# A nanobody against Enhancing lycopene biosynthesis protein 1

The starting design was a nanobody (VHH) that set all three of its binding loops against Enhancing lycopene biosynthesis protein 1 from Enterobacteriaceae. CDR3 lay across a group of target strands and their adjoining loops, CDR1 met one of those strands, and CDR2 reached a neighbouring helix. All structures here were modelled, and every outcome is a prediction from those models, not a measurement.

Target sequence, possibly one domain of the protein: MNWEIKNMLVCPDSGTAYAVAASPGDLDIIVWYKGSYFLRPGNMLTTSDLGLFVNGRQRDIELISCFPYTNSLWLYFQVRTECPGNNNQLLTNCPCEARCLFPYCPYGVPHNTPCLVT

Starting nanobody: QVQLQESGGGLVQAGGSLRLSCAASGRLDGIRIMGWYRQAPGKERELVATIVDEDITDYADSVRGRFTIARDNAKNTVYLQMNSLNPEDTAVYYCNAFDVNLKLLEYTYYWGQGTQVTVSS

Backbone model:
């Protein structure tokens, strides 16, 4: 099954993430997942018995659940996830000395740097 | 493999209420998401409400505040409480179950036969 990723959210408090995935002729879905790789807009997700492939490379992604996409459900998840990167805030440093469970920031912001509230 | 049986449709005057029921049977393991869709004559089938397990609900804007979806896992039954009905709610209402194979990320929608709801002015 081939899915184009349209949107993303990360949940630092749980170490999990959400993505909106689309396939031609199918309804959009929200994928809830964990792992060391984060799905980004423009990624092509391919599923098989051998694992999950993103842009043709096998990636460490474990699917937790899947939902039919609605705008209301996506907003529900967006409001409940507390990461500035989810709101398109492009920061050079993480704004929180946060209880982020991600060992590496999904948005590429260095951890353990001063917050940008300065 | 999954069979859905709707009931509770009928004729009601504007401002009235109806409660739809959907009894699910068959292979129900892994069915976490159920919902209601409706189709008016000459229109496309549209989402009315969804429920994940017994907790997360979502509604179409046109029914928010008037309709309530609830699920009784002990009876494998999903309900749609419809209040403050108006003629625009006239449609065939379909129960739906969303089954997904997470390994392959493949899904199936199961549909009931539908129940007619008619709201007279």
């Amino acid at each position: 099954m081939n899915w184009e990723i349209k949107n993303m959210l990360v949940c630092p408090d749980s170490g999990t993430a959400y993505a909106v995935a689309a396939s031609p002729g199918d309804l959009d879905i929200i994928v809830w997942y964990k792992g060391s790789y984060f799905l980004r807009p423009g990624n092509m997700l391919t599923t098989s018995d051998l694992g999950l492939f993103v842009n043709g490379r096998q990636r460490d992604i474990e699917l937790i659940s899947c939902f039919p996409y609605t705008n209301s459900l996506w907003l529900y998840f967006q409001v409940r996830t507390e990461c500035p990167g989810n709101n398109n805030q492009l920061l050079t440093n993480c704004p929180c000395e946060a209880r982020c469970l991600f060992p590496y920031c999904p948005y590429g912001v260095p951890h353990n740097t001063p917050c940008l509230v300065t | 493999q999954v069979q859905l049986q709707e009931s509770g449709g009928g004729l009601v005057q504007a401002g009235g209420s109806l409660r739809l029921s959907c009894a699910a049977s068959g292979r129900l393991d892994g069915i976490r998401i159920m919902g209601w869709y409706r189709q008016a004559p000459g229109k496309e089938r549209e989402l009315v409400a969804t429920i994940v397990d017994e907790d997360i609900t979502d509604y179409a804007d046109s029914v928010r505040g008037r309709f309530t979806i609830a699920r009784d896992n002990a009876k494998n039954t999903v309900y749609l409480q419809m209040n403050s009905l108006n003629p625009e709610d006239t449609a065939v209402y379909y129960c739906n179950a969303f089954d997904v194979n997470l390994k392959l990320l493949e899904y199936t929608y199961y549909w009931g036969q539908g129940t007619q709801v008619t709201v007279s002015s």

Residues are numbered sequentially along each chain, not by an antibody scheme. Each variant was made from the best design so far, called the template, and compared with it.

## The rim formed by the three loops

R32Y, in CDR1, was predicted to be harmful. The binder's Arg32 had made a hydrogen bond to Ser65 on a target strand. A rigid ring may have fitted there less easily than flexible arginine, but the variant could not be placed reliably enough to tell.

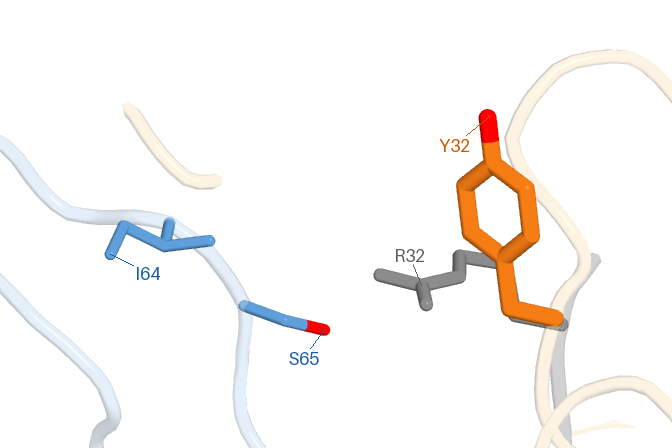
R32Y beside target Ile64 and Ser65, with the old side chain in gray, the new one in orange and target residues in blue. Only one of the repeated predictions is pictured each time, with dashes for its possible hydrogen bonds; the discussion ignores those that don't recur across predictions.

The pair I56L in CDR2 and Y109F in CDR3 was predicted to be harmless, though no improvement, and was not kept. Leu56 rested against Tyr76 of the target helix as isoleucine had. Phe109 retained the contact with target Leu27 and added Pro68. Both mutations preserved a nonpolar surface of similar size, which probably explains the tolerance.

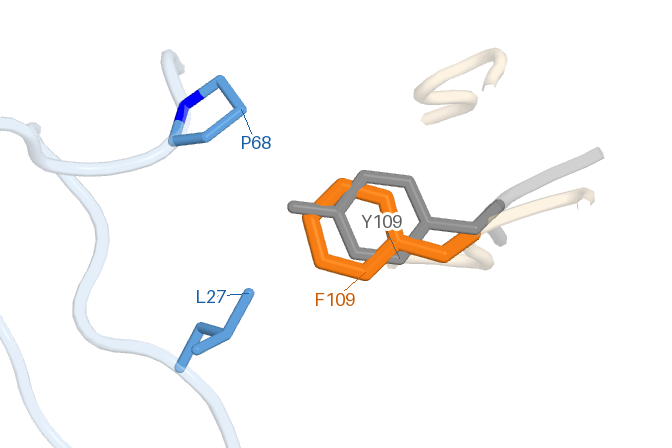
Y109F with target Leu27 and Pro68.

## CDR3 across the target strands

Y107F was predicted to be neutral, leaving the template unchanged. The binder's Tyr107 had lain against target Trp3, Asp26 and Ile29, with hydrogen bonds to Asp26 and the backbone of Leu27. Phenylalanine, lacking the hydroxyl, lost both bonds but held on to Trp3 and Ile29 and reached Cys66. Elsewhere, binder Asp58 gained packing with target Thr70, while binder Leu105 lost touch with Val31. The hydrogen bonds seemed dispensable, perhaps because such bonds largely replace ones made with water.

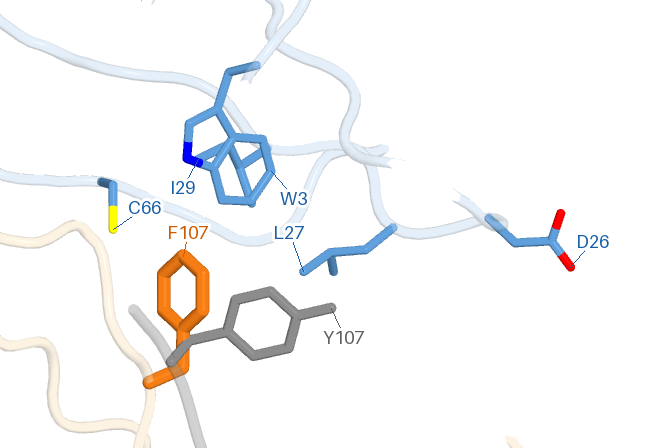
Y107F among target Trp3, Asp26, Leu27, Ile29 and Cys66.

L105P was predicted to be very harmful. The binder's Leu105 had occupied a largely hydrophobic patch formed by target Trp3, Ile29, Val31, Thr47, Leu63 and Cys66, all on strands. No dependable arrangement emerged for the variant. Proline has less reach than leucine and constrains the backbone, so it may have both vacated the patch and bent the loop.

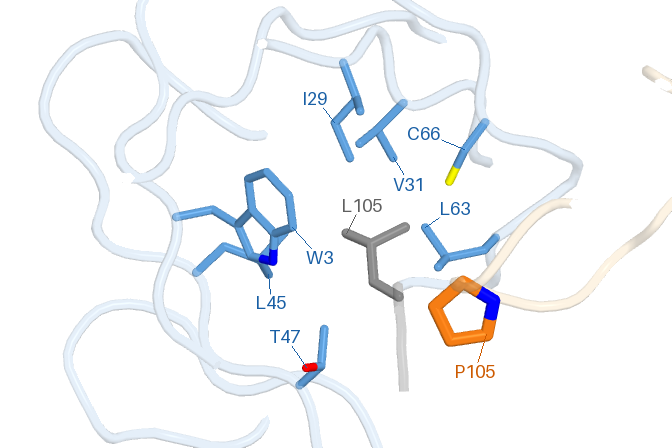
L105P with target Trp3, Ile29, Val31, Leu45, Thr47, Leu63 and Cys66.

For F98V, too, the predicted effect was strongly harmful. The binder's Phe98 ring had covered target Cys66 and Pro68, and with valine the complex became uncertain. Aromatic rings pack well against proline, and the short valine probably could not span the same gap.

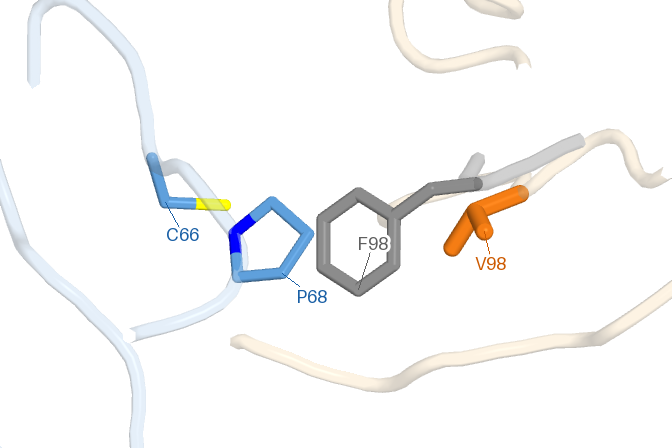
F98V beside target Cys66 and Pro68.

## CDR3 and the helix-facing side of CDR2

Together, D58A and Y107A were predicted to be harmful. In CDR2, Asp58 had formed hydrogen bonds to target Thr70 and Ser72, where a loop leads into the helix. The alanines removed both this carboxylate and the CDR3 ring that lay against target Trp3, and the model gave no trustworthy placement. Either loss, or both, could have been responsible.

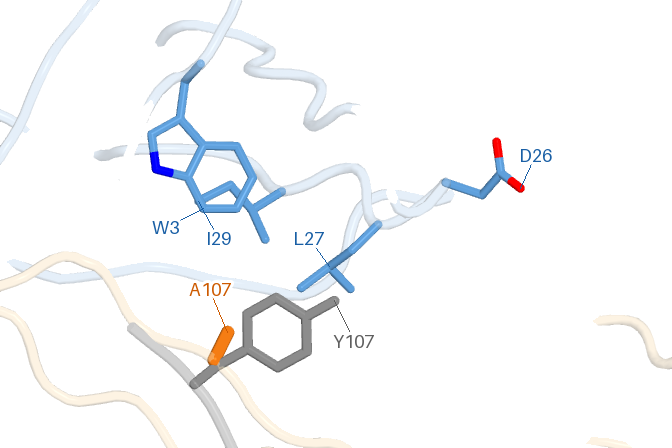
Y107A with target Trp3, Asp26, Leu27 and Ile29.

K103H with L105Y was predicted to be severely harmful. The binder's Lys103 had leaned on Asp49 in a target loop, and histidine would give up most of its positive charge. Tyrosine brought a larger, more polar side chain to the position that served the hydrophobic patch. Crowding there is plausible, but the variant's position was uncertain and neither mutation was tried alone.

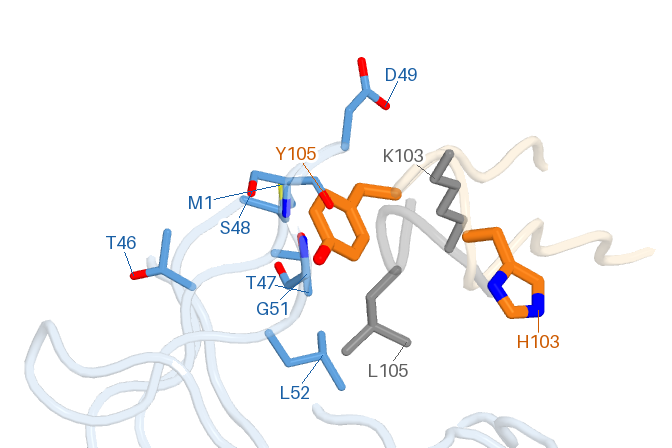
L105Y and K103H laid onto the template's pose, near target Met1, Thr47, Ser48, Asp49 and Leu52.

The CDR3 mutation E106D was predicted to be harmful. The binder's Glu106 had made no consistent contact with the target, and aspartate kept its charge, yet the shorter side chain left the complex poorly defined. The contacts did not explain this result.

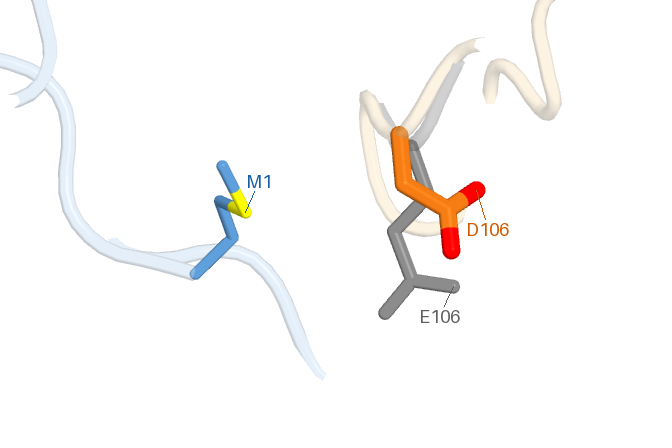
E106D near target Met1.

A harmful effect was also predicted for Y59F combined with Y107E. In CDR2, Tyr59 had only grazed target Ser72, whereas the binder's Tyr107 had been well engaged. Glutamate would remove the ring beside target Trp3 and bring a negative charge near Asp26. That is the likelier cause, although the mutations were not separated and no reliable structure was obtained.

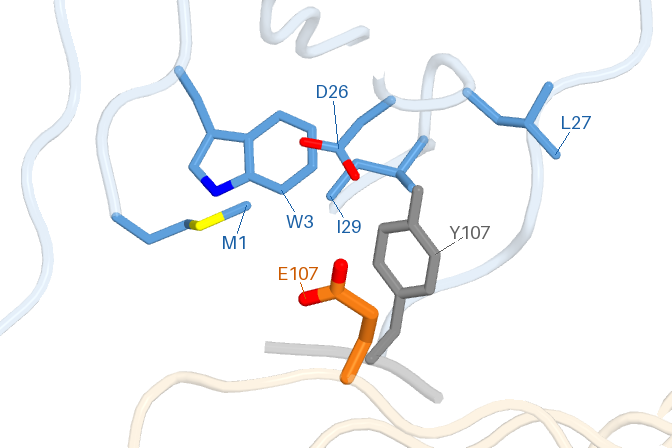
Y107E laid onto the template's pose, with target Met1, Trp3, Asp26, Leu27 and Ile29.

## The margins of the strand patch and the helix

T57L, in CDR2, was predicted to be helpful, and this variant became the template. Neither threonine nor leucine made steady contact with the target, so the contacts offered no explanation. An indirect effect on the binder's flanking Ile56 and Asp58, both facing the helix, is one possibility.

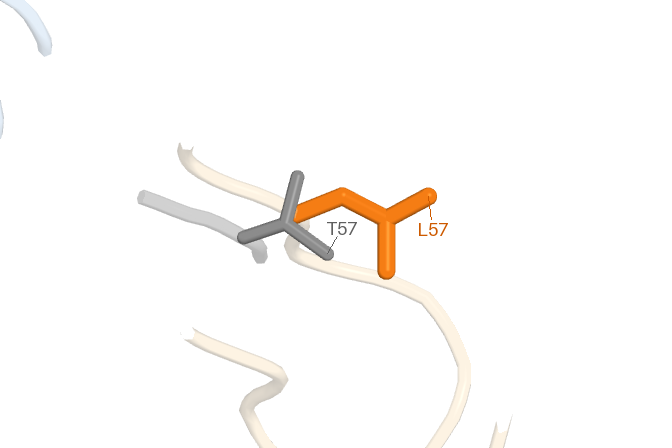
T57L, with no target residue close enough to be drawn.

Y109W was predicted to be harmless but brought no gain, and tyrosine stayed. In this template the binder's Tyr109 touched both Leu27 and Pro68 of the target, and tryptophan did the same. Taken with the earlier phenylalanine, this suggested that the position accepted aromatic rings of different sizes.

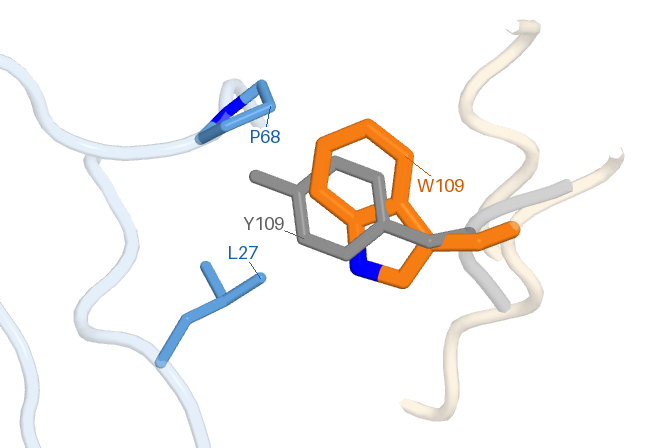
Y109W with target Leu27 and Pro68.

I33T in CDR1 and L104Y in CDR3 were together predicted to be very helpful, and both joined Leu57 in the template. The binder's Tyr104 kept the backbone hydrogen bond to target Thr47 and the contact with Ser48, and it also packed against Asp49 and formed a hydrogen bond with it. A ring tipped with a hydroxyl plausibly suited this polar loop better than leucine did. Thr33 stayed on target Pro68 but gave up Phe67. Elsewhere, binder Leu105 gained a backbone hydrogen bond to target Trp3, and Tyr107 lost contact with target Ile29. The new bonds offer a reason for the gain, but neither mutation can be credited alone.

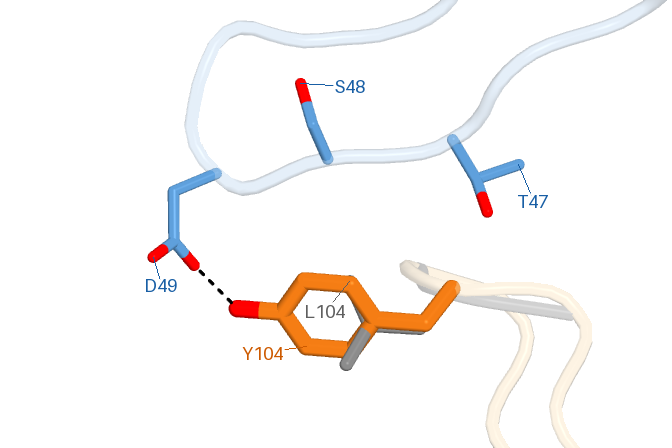
L104Y beside target Thr47, Ser48 and Asp49.

## The helix face and the hydrophobic patch

On this template, D58F was predicted to be very harmful. Phenylalanine lay against target Ser72, Leu73 and Tyr76 but could not make aspartate's hydrogen bonds to Thr70 and Ser72. CDR3 changed as well: Leu105 lost its backbone bond to target Trp3, Tyr107 its packing against Leu27, and Glu106 a contact it had by then acquired with Met1. Extra nonpolar contact apparently did not make up for polar bonds that may have helped align the whole binder.

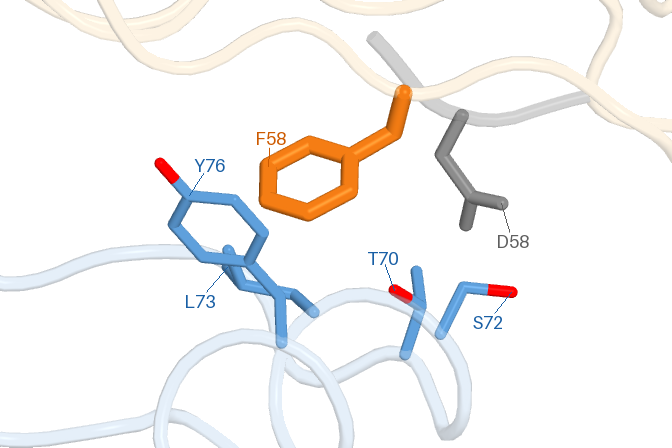
D58F with target Thr70, Ser72, Leu73 and Tyr76.

The prediction for L105E was likewise strongly harmful. In the template, Leu105 sat among target Trp3, Val31, Thr47, Leu63 and Cys66, and with glutamate no convincing complex was found. Burying a carboxylate without a compensating partner is costly, which probably made it a poor match for this patch.

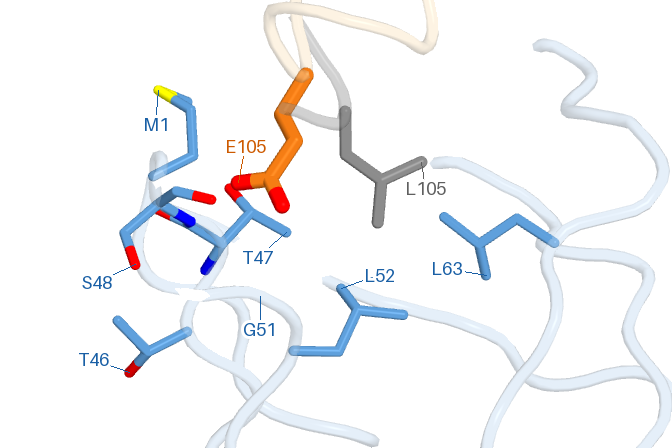
L105E laid onto the template's pose, near target Met1, Thr47, Ser48, Leu52 and Leu63.

V52P with D58F, both in CDR2, was predicted to be highly harmful. Pro52 kept valine's contact with target Phe67 and added Leu73, while Phe58 touched Ser72 and Leu73 without the former hydrogen bonds. Binder Ile56 reached target Phe77, and binder Leu105 and Tyr107 reached Ile29. However, Leu102 left target Leu63, and the backbone bond from Leu105 to target Trp3 disappeared again. D58F alone had been enough for a large predicted loss, and proline did not rescue it.

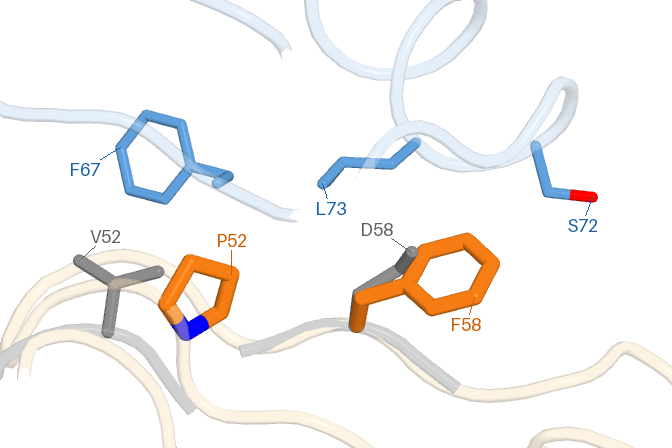
D58F and V52P with target Phe67, Ser72 and Leu73, the old binder laid onto the new pose.

Pairing D58F with the CDR3 mutation V100I was also predicted to be very harmful. Ile100 touched target Cys66 as valine had, but the binder shifted, and Phe58 settled among target Phe67, Tyr76 and Phe77. Binder Ile56 moved from Tyr76 to target Trp32, and binder Arg32 bonded to the backbone of Ile64. Thr33 lost target Pro68, Leu105 lost its bond to target Trp3, and binder Arg64 came close to the like-charged target Arg80. The aromatic cluster seemed to form at the expense of the wider fit.

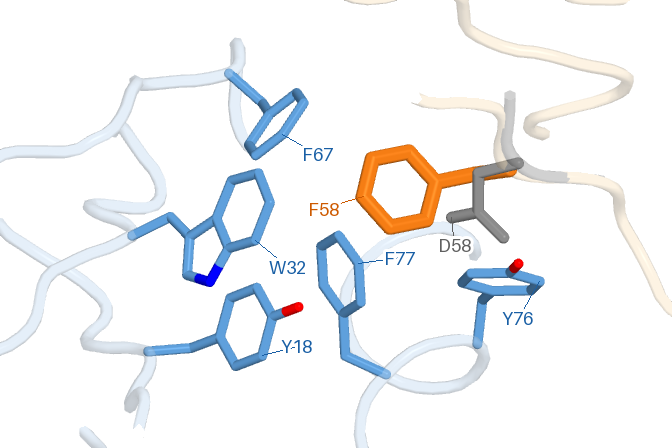
D58F with target Tyr18, Trp32, Phe67, Tyr76 and Phe77, the old binder laid onto the new pose.

## The whole interface

The best design carried I33T, T57L and L104Y. It was predicted to be far better than the starting nanobody, and its interface was modelled with moderate confidence.

Final sequence: QVQLQESGGGLVQAGGSLRLSCAASGRLDGIRTMGWYRQAPGKERELVATIVDEDILDYADSVRGRFTIARDNAKNTVYLQMNSLNPEDTAVYYCNAFDVNLKYLEYTYYWGQGTQVTVSS

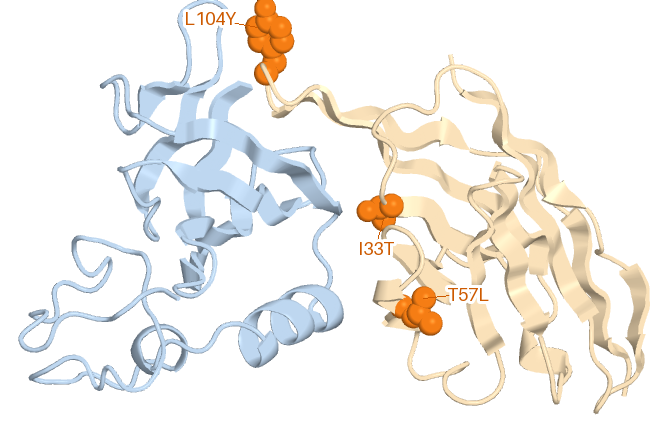
The whole final complex, with the target in pale blue, the binder in pale orange and the side chains changed by I33T, T57L and L104Y as orange spheres.

The predictions favored a binder anchored by leucine at 105 in the hydrophobic strand patch, phenylalanine at 98 over target Cys66 and Pro68, and aspartate at 58 bonded to target Thr70 and Ser72. They also favored tyrosine at 104, reaching target Asp49, together with threonine at 33, and leucine at 57 for reasons the contacts did not reveal. Positions 107 and 109 tolerated the aromatic exchanges tried and did not appear to need a hydroxyl. Arginine was preferred to tyrosine at 32, and glutamate to aspartate at 106.

The changes to avoid, by the same predictions, were proline or a negative charge at 105, a side chain as small as valine at 98, and phenylalanine at 58, even where it added packing. Tyrosine at 105 and loss of the ring at 107 were also suspect, though they were seen only alongside other mutations.